Biochemist: The target is the flagellar protein FliT from Rhodovibrio: MTASSTDSAIDTRLDDLLAEARGIENALAAGHEQDATELETGIQNICTDIAALPRESARTYLPRLQDLTDALDRISGTMRGRLDGLSAELKQHGARKTAVRAYGKAGSTSSTPTGRR

The starting binder is an antibody Fv, numbered sequentially along each chain: VH: EVQLQESGPSLVKPSQTLSLTCSVTGDSITRVYWSWIRKFPGNKLEYMGYIKQSGSTYYHPSLKSRISITRDTSKNQYYLQLNSVTTEDTATYYCARSALDYWGQGTSVTVSS VL: DIVLTQSPATLSVTPGDSVSLSCRASQSVVDGLHWYQQKSHESPRLLIKYASTLASGIPSRFSGSGSGTDFTLSINSVETEDFGMYFCQQRLGGPITFGGGTKLEIK

Predicted complex (target, then binder):
Amino acid sequence: MTASSTDSAIDTRLDDLLAEARGIENALAAGHEQDATELETGIQNICTDIAALPRESARTYLPRLQDLTDALDRISGTMRGRLDGLSAELKQHGARKTAVRAYGKAGSTSSTPTGRR
Amino acid sequence: EVQLQESGPSLVKPSQTLSLTCSVTGDSITRVYWSWIRKFPGNKLEYMGYIKQSGSTYYHPSLKSRISITRDTSKNQYYLQLNSVTTEDTATYYCARSALDYWGQGTSVTVSS
Amino acid sequence: DIVLTQSPATLSVTPGDSVSLSCRASQSVVDGLHWYQQKSHESPRLLIKYASTLASGIPSRFSGSGSGTDFTLSINSVETEDFGMYFCQQRLGGPITFGGGTKLEIK
């Protein structure tokens, strides 16, 4: 397999990451706790791999990279909003702020590319 | 070229565990996610789950109590284990790359006493 | 779960006809809708990804359209090798699901 096989693998990886991001978004909307660390790592890795492609090939992935970035931004925004809400509740009731850190790590932001099918 | 092939028993008794192997050539099972799907009599497809590059898994909620997907990266194989089977688990089982762009041939499994 | 409803369940046509197959999602999947063909005694084959992108090696007589909840697979001038089952699939969120299928058969 030549360039087609390499492109197919990257397409699949992008699809996997986007599906995972959407799954995290849905779980957060349903009130479940989520950890986005593996997603963020996967996005960083595929950005590196896409950047190593010839420019014309890399350009074909940009729309899906934007989709991933948008999804990650939504995830980060949701987690930050829940953290801010919890912090406000704890201050109102005099509770310690240490509980507020439980979701902060999942709110990491990064500019990362999107996938194929 | 990516190729996948299922192997395992064609007949399993109720209450036993169904165990299938997917052998992959032409791609590494550590680069993308890898899936199991089944097709029931009557042409209904059900997505069963996948295993990620990290080894973490996703399972369809209806199967979560009975299903296990594992892998052996040194053999470039991944596995399906479905516990406590009933006749309703009779189906053709497929392994596939996660984008469902490459599928195995499928293996027919009958659950019958 | 996102339910994908395909219609019609069966479509009988003569080779050379042009046809459209419908897939309707119970919630928006944006463009995250994919189409597969499965002929008798074969494994499913990917036709269309992300609603409208033709998969590698698929003839240009196949096309896809739609977004949100309503999607269409079109086959321009059906050929004899096109008869079989057609499924839509989504991965947007929650459980990954397939539609119930449309059987394309010779009239």
């Amino acid at each position: 397999m030549t360039a087609s096989s390499t492109d197919s693998a990257i397409d699949t990886r992008l699809d996997d990451l986007l599906a995972e991001a959407r799954g995290i978004e849905n779980a957060l909307a349903a009130g479940h706790e989520q950890d986005a660390t593996e997603l963020e790592t996967g996005i960083q890795n595929i950005c590196t791999d896409i950047a190593a492609l010839p420019r014309e090939s890399a350009r074909t992935y940009l729309p899906r990279l934007q989709d991933l970035t948008d999804a990650l931004d939504r995830i980060s925004g949701t987690m930050r909003g829940r953290l801010d809400g919890l912090s406000a509740e704890l201050k109102q009731h005099g509770a310690r702020k240490t509980a507020v850190r439980a979701y902060g790590k999942a709110g990491s932001t990064s500019s990362t590319p999107t996938g194929r099918r | 070229e990516v190729q996948l092939q299922e192997s395992g028993p064609s007949l399993v008794k109720p209450s036993q565990t169904l165990s299938l192997t997917c052998s992959v050539t032409g791609d590494s099972i550590t680069r993308v996610y890898w899936s199991w799907i089944r097709k029931f009599p009557g042409n209904k497809l059900e997505y069963m789950g996948y295993i990620k590059q990290s080894g973490s898994t996703y399972y369809h909620p209806s199967l979560k109590s009975r299903i296990s997907i594992t892998r052996d990266t040194s053999k470039n194989q991944y596995y399906l284990q479905l516990n406590s089977v009933t006749t309703e688990d009779t189906a053709t089982y497929y392994c596939a790359r996660s984008a469902l762009d490459y599928w195995g041939q499928g293996t027919s499994v009958t659950v019958s006493s | 779960d996102i339910v994908l409803t395909q219609s019609p369940a069966t479509l009988s046509v003569t080779p050379g006809d042009s046809v459209s197959l419908s897939c309707r999602a119970s919630q928006s999947v944006v463009d995250g809708l994919h189409w597969y063909q499965q002929k008798s005694h074969e494994s499913p084959r990917l036709l269309i990804k992300y609603a409208s992108t033709l998969a590698s090696g698929i003839p240009s007589r196949f096309s896809g359209s739609g977004s949100g909840t309503d999607f269409t697979l079109s086959i321009n001038s059906v050929e004899t090798e096109d008869f079989g089952m057609y499924f839509c699939q989504q991965r947007l969120g929650g459980p990954i699901t397939f539609g119930g299928g449309t059987k394309l058969e010779i009239k």

Where does it sit?

Structural biologist: On a helical, largely acidic surface. Heavy-chain Tyr33 hydrogen-bonds to the target's Asp16 and Glu20, and heavy-chain Lys52 forms salt bridges with Glu20 and Glu38. Light-chain Lys49, Tyr50 and Arg91 engage the target's Asp11, Asp15 and Asp16, respectively. All the structures and binding effects here are predictions, not experimental findings.

Biochemist: What does light-chain Tyr50→Leu + Leu92→Ala do?

Structural biologist: The score is essentially level, so the starting sequence remains the working design. In CDR-L2, leucine gives up tyrosine's hydrogen bond to the target's Asp15 and its packing against Arg64. In CDR-L3, alanine only grazes the target's Arg22. The pose shifts, but the contacts don't explain why these losses cost so little.

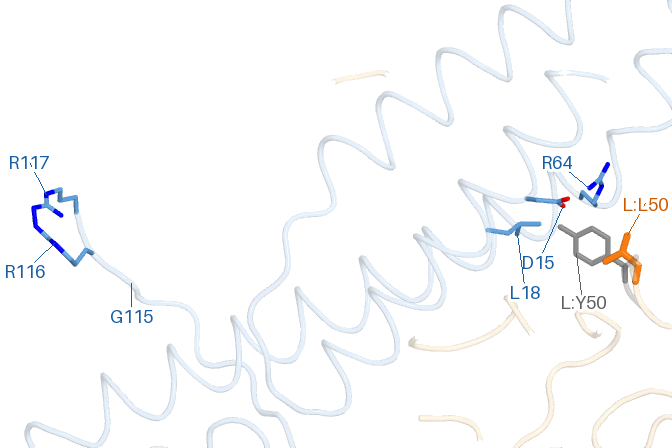
Light-chain Tyr50→Leu near the target's Asp15, Leu18 and Arg64, with the old side chain gray, the new orange and target residues blue. The close-ups each come from a single predicted structure, whose polar contacts are dashed; the description keeps to bonds found in a majority of the models.

Biochemist: And heavy-chain Tyr33→Ser + Arg97→Phe?

Structural biologist: That is inferior by the score, with no reliable placement on the target. Serine is probably too short to replace the CDR-H1 tyrosine against the target's Asp16 and Glu20. Phenylalanine's ring cannot make the CDR-H3 arginine's hydrogen bonds to Ser8 and Thr12.

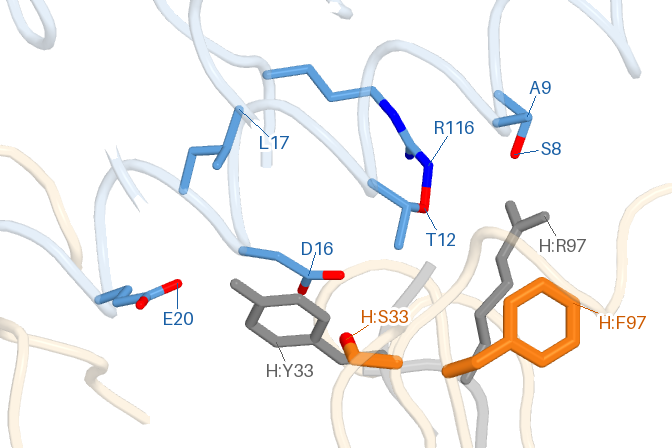
Heavy-chain Tyr33→Ser + Arg97→Phe, overlaid on the earlier pose, near the target's Ser8, Thr12, Asp16 and Glu20.

Biochemist: What about light-chain Lys49→Ser + Gly93→Gln?

Structural biologist: The score rates it inferior, and the docking is uncertain. The framework lysine's salt bridge to the target's Asp11 is removed, while glutamine may crowd the spot where glycine skims Arg22, Gly23 and Asn26.

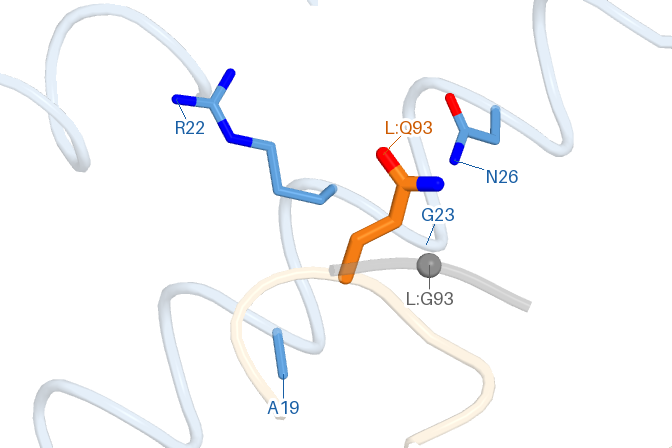
Light-chain Gly93→Gln near the target's Arg22, Gly23 and Asn26.

Biochemist: How does light-chain Gly32→Tyr + Leu92→Tyr fare?

Structural biologist: It is superior by the score and becomes the working design. The CDR-L1 glycine had no lasting contact, whereas tyrosine lays its ring against the target's Leu18 and hydrogen-bonds to Asp67. Light-chain Tyr92 keeps the packing on the target's Arg22 and adds a backbone hydrogen bond. The pose shifts, and light-chain Asp31 and Arg91 gain salt bridges to the target's Arg64 and Asp15, respectively. The broader footprint probably helps, though the two edits can't be separated.

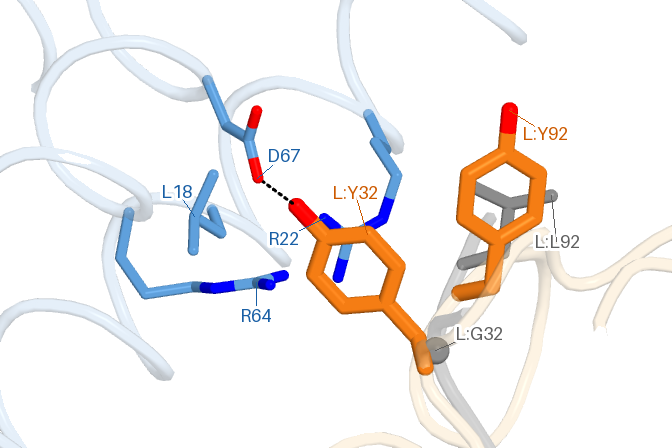
Light-chain Gly32→Tyr + Leu92→Tyr with the target's Leu18, Arg22, Arg64 and Asp67.

Biochemist: Then heavy-chain Arg31→Lys + light-chain Tyr32→Ala?

Structural biologist: This mutant is inferior by the score. In CDR-H1, arginine rested on the target's Ala9, while lysine just brushes Arg13. Alanine loses tyrosine's contacts with the target's Leu18 and Asp67, and both recently gained salt bridges disappear.

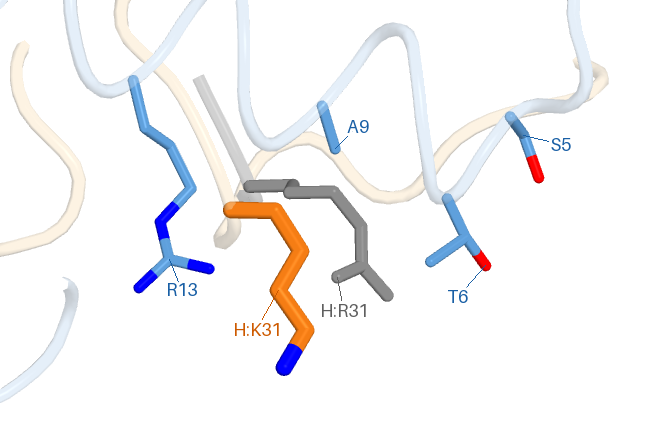
Heavy-chain Arg31→Lys near the target's Ala9 and Arg13.

Biochemist: And heavy-chain Arg31→Ser + light-chain Tyr32→Ala?

Structural biologist: Inferior too, and without a dependable pose. The side chains that met the target's Ala9, Leu18 and Asp67 are both cut short. The shared alanine is a suspect in these two mutants, but it never appears alone.

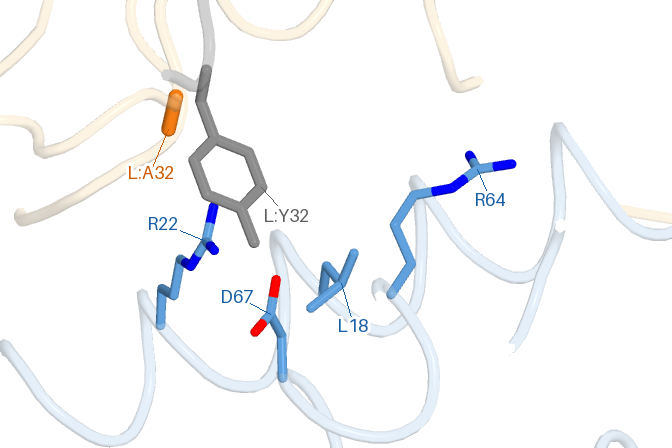
Light-chain Tyr32→Ala near the target's Leu18, Arg22 and Asp67.

Biochemist: What happens with light-chain Tyr32→Asp + Tyr50→Lys?

Structural biologist: By the score it is inferior, and its placement is unresolved. Lysine could in principle pair with the target's Asp15, but the rings against Leu18 and Arg64 are gone, and the new aspartate may repel Asp67.

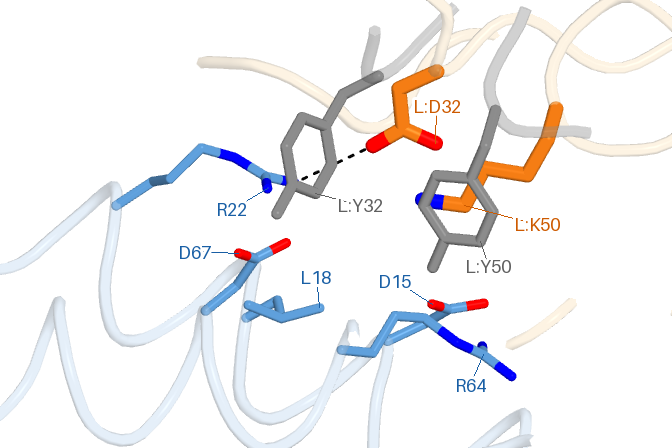
Light-chain Tyr32→Asp + Tyr50→Lys near the target's Asp15, Leu18, Arg64 and Asp67.

Biochemist: And heavy-chain Arg31→Gly + light-chain Gly93→Tyr?

Structural biologist: That one is far inferior, with no trustworthy binding mode. Glycine leaves no side chain to rest on the target's Ala9, and a bulky tyrosine may not fit beside Asn26.

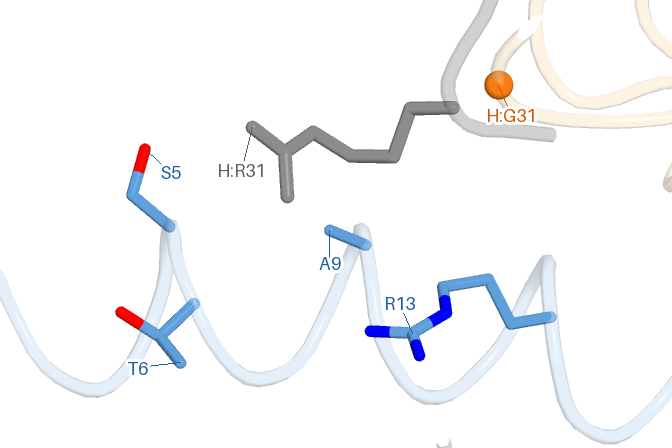
Heavy-chain Arg31→Gly near the target's Ala9 and Arg13.

Biochemist: How about heavy-chain Ser98→Gly + light-chain Arg91→Ile?

Structural biologist: The score finds it superior, making it the working design. Serine's hydrogen bond to the target's Asp16 goes, as do arginine's salt bridges to Asp15 and Asp16, leaving isoleucine against Ala19. Light-chain Tyr32 and Lys49 also lose their bonds to the target's Asp67 and Asp11. In exchange, heavy-chain Ala99 packs against the target's Asp15 and makes a backbone hydrogen bond to Asp16, and heavy-chain Ser56 bonds to Glu38. Smaller side chains may let CDR-H3 settle closer, outweighing the lost charge pairs.

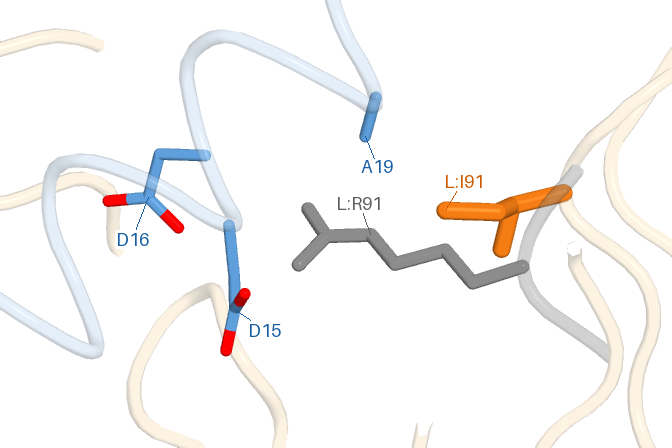
Light-chain Arg91→Ile with the target's Asp15, Asp16 and Ala19.

Biochemist: What of light-chain Tyr32→Leu + Gly93→Lys?

Structural biologist: It comes out far inferior, and no credible pose emerges. Leucine replaces a ring now resting on the target's Arg22. Lysine adds bulk beside Asn26, and perhaps an unwelcome positive charge near Arg22.

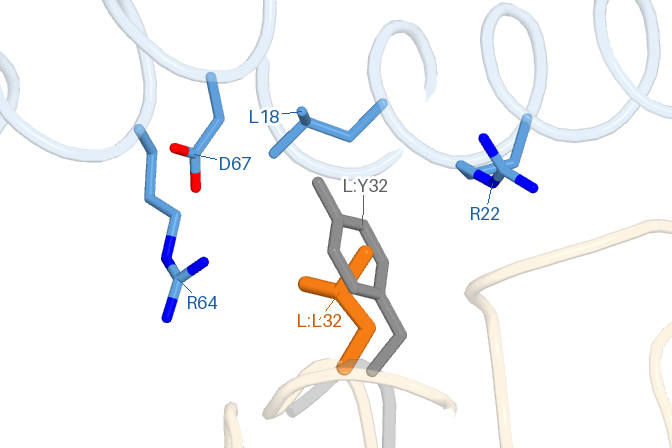
Light-chain Tyr32→Leu, overlaid on the earlier pose, near the target's Leu18, Arg22 and Asp67.

Biochemist: And heavy-chain Leu100→Val + light-chain Tyr50→His?

Structural biologist: Superior by the score, so both edits enter the working design. Neither leucine nor valine makes sustained contact from this CDR-H3 position. Histidine keeps the hydrogen bond to the target's Asp15 and the packing on Asp15 and Arg64, but leaves Leu18. Light-chain Tyr32 now packs against the target's Arg64 and hydrogen-bonds to both Arg64 and Asp67, although heavy-chain Arg97 and Ala99 lose some packing. The smaller ring may give that tyrosine room, or valine may help indirectly.

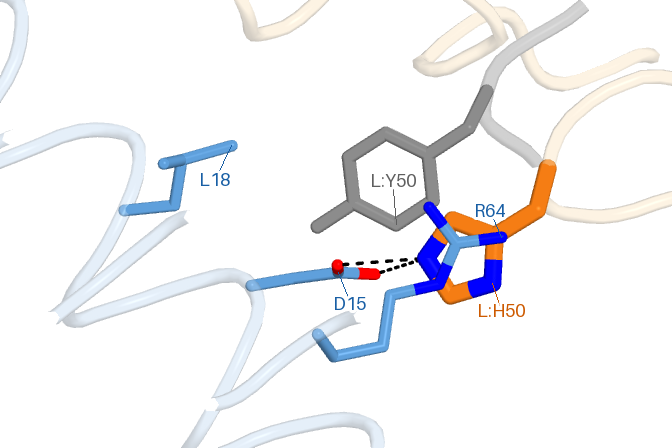
Light-chain Tyr50→His with the target's Asp15, Leu18 and Arg64.

Biochemist: What does heavy-chain Tyr59→Ile + light-chain Tyr92→Leu give?

Structural biologist: A mutant that is inferior by the score. The heavy-chain position, in CDR-H2, has no persistent target contact either way. Leucine preserves the packing and backbone bond to the target's Arg22 and even reaches Leu18, so the contacts don't account for the decline.

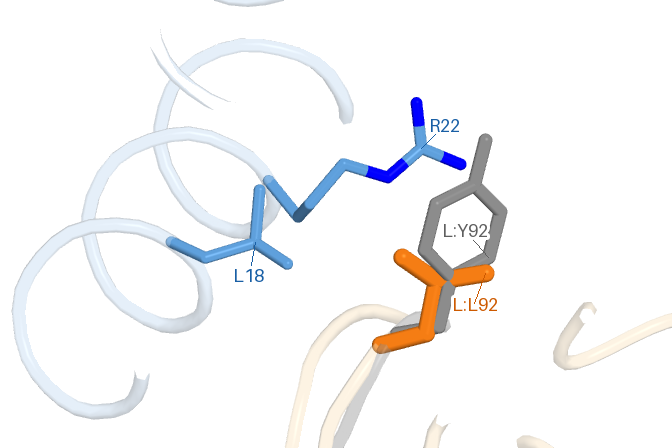
Light-chain Tyr92→Leu with the target's Leu18 and Arg22.

Biochemist: And heavy-chain Tyr33→His + Lys52→Arg?

Structural biologist: The score marks it far inferior. Histidine retains the contacts with the target's Asp16 but loses those with Glu20. In CDR-H2, arginine still pairs with the target's Glu20, yet only packs against Glu38, whereas lysine formed salt bridges with both. These glutamates seem to need the right reach and geometry as well as charge.

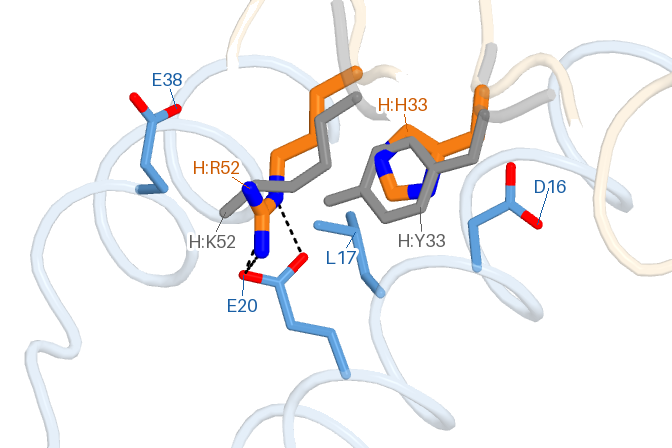
Heavy-chain Tyr33→His + Lys52→Arg with the target's Asp16, Glu20 and Glu38.

Biochemist: How does heavy-chain Asp101→Ser + light-chain Gly94→His compare?

Structural biologist: It is far inferior. In CDR-H3, serine keeps aspartate's hydrogen bond to the target's Thr12 but not its packing. Histidine, in CDR-L3, packs against the target's Ala19 and Gly23 and bonds to their backbone, where glycine hardly made contact. The additions evidently don't compensate, perhaps because a loop needs its aspartate or glycine for shape.

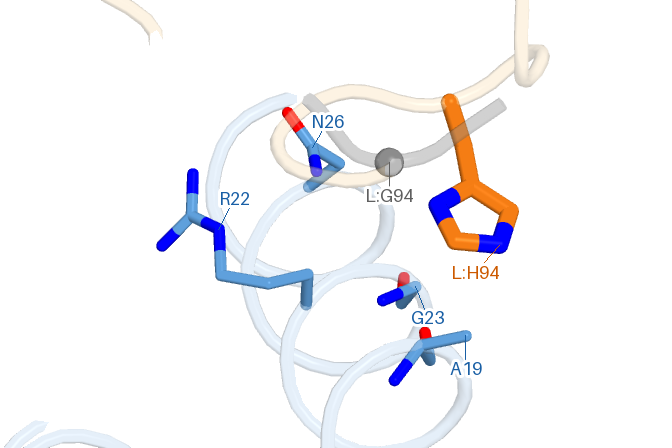
Light-chain Gly94→His with the target's Ala19 and Gly23.

Biochemist: And heavy-chain Asp101→Arg + light-chain Gly93→Ser?

Structural biologist: Again far inferior by the score. Arginine loses the hydrogen bond to the target's Thr12 and only skims Ser8, Asp11 and Thr12. Serine still bonds to Asn26, as glycine's backbone did, but heavy-chain Tyr33 stops packing on the target's Glu20. Reversing the charge may unsettle CDR-H3.

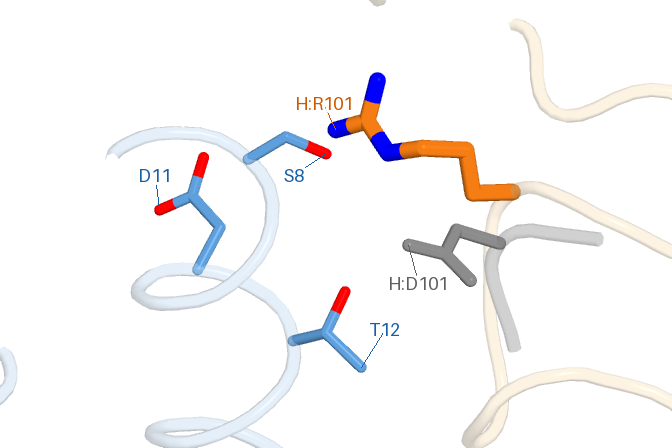
Heavy-chain Asp101→Arg near the target's Ser8, Asp11 and Thr12.

Biochemist: What about heavy-chain Ser54→Asp + light-chain Tyr32→Phe?

Structural biologist: On the score it is far inferior, with no convincing placement. Aspartate puts a negative charge where the CDR-H2 serine hydrogen-bonded to the target's Glu38. Phenylalanine lacks the hydroxyl that tyrosine can offer Arg64 and Asp67. Either could be responsible.

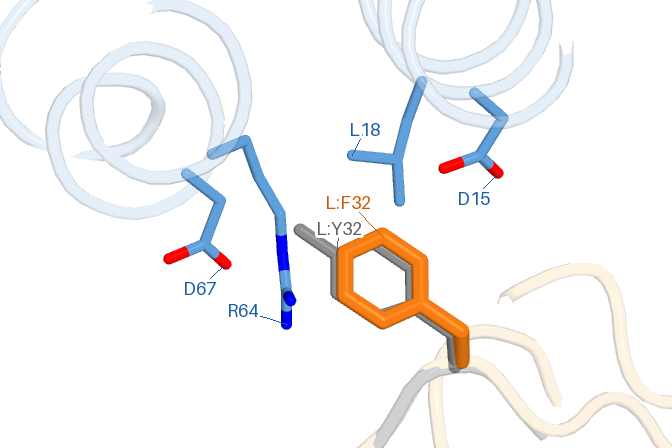
Light-chain Tyr32→Phe, overlaid on the earlier pose, near the target's Leu18, Arg64 and Asp67.

Biochemist: And heavy-chain Tyr50→Phe + Asp101→Glu?

Structural biologist: That mutant is far inferior. In CDR-H2, phenylalanine packs against the target's Ala19 and Glu20, which tyrosine scarcely met, and glutamate keeps the Thr12 contacts. But the pose shifts: heavy-chain Val32 leaves the target's Thr12 and Arg13, and heavy-chain Tyr33 loses its backbone bond to Asp16. Displacing CDR-H1 plausibly costs more than the new packing returns.

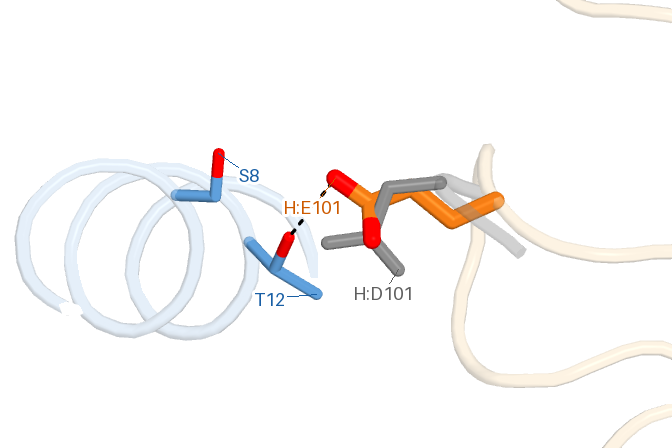
Heavy-chain Asp101→Glu near the target's Ser8 and Thr12.

Biochemist: Which design is best overall?

Structural biologist: The one carrying heavy-chain Ser98→Gly + Leu100→Val and light-chain Gly32→Tyr + Tyr50→His + Arg91→Ile + Leu92→Tyr. It is far superior to the start by the score, and its interface is predicted with confidence.

Its sequence is: VH: EVQLQESGPSLVKPSQTLSLTCSVTGDSITRVYWSWIRKFPGNKLEYMGYIKQSGSTYYHPSLKSRISITRDTSKNQYYLQLNSVTTEDTATYYCARGAVDYWGQGTSVTVSS VL: DIVLTQSPATLSVTPGDSVSLSCRASQSVVDYLHWYQQKSHESPRLLIKHASTLASGIPSRFSGSGSGTDFTLSINSVETEDFGMYFCQQIYGGPITFGGGTKLEIK

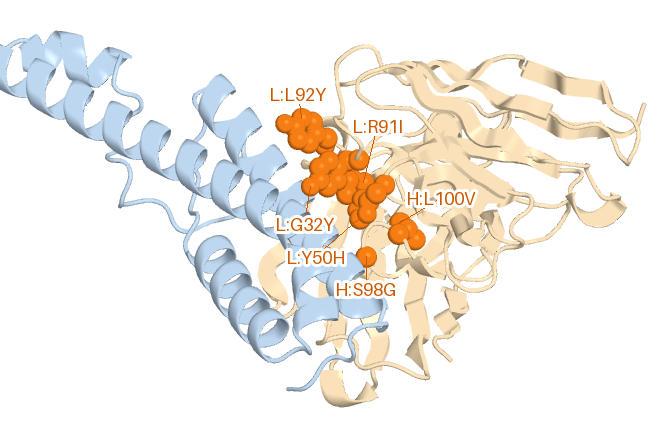
The final complex, with the target pale blue, the binder pale orange and side chains that differ from the start as orange spheres.

Biochemist: So what does this target want from a binder?

Structural biologist: On the heavy chain, the predictions favor Tyr33 against the target's Asp16 and Glu20, Lys52 bridging Glu20 and Glu38, and small hydroxyl groups, Ser54 and Ser56, at Glu38. Heavy-chain Val32 and Asp101 hold the target's Thr12, with a short acidic side chain apparently preferred at 101.

On the light chain, they favor Tyr32, whose ring and hydroxyl serve the target's Leu18, Arg64 and Asp67, and a polar ring, His50, at Asp15. Light-chain Asp31 and Lys49 supply opposite charges for the target's Arg64 and Asp11. Light-chain Tyr92 lies on the target's Arg22, and a compact, nonpolar light-chain Ile91 suits the Asp15 region, at least alongside heavy-chain Gly98.

They discourage replacing light-chain Tyr32 or heavy-chain Tyr33 and Asp101, adding side chains at light-chain Gly93 and Gly94, and placing acids beside the target's acids. Because every edit comes paired with another, these preferences remain inferences.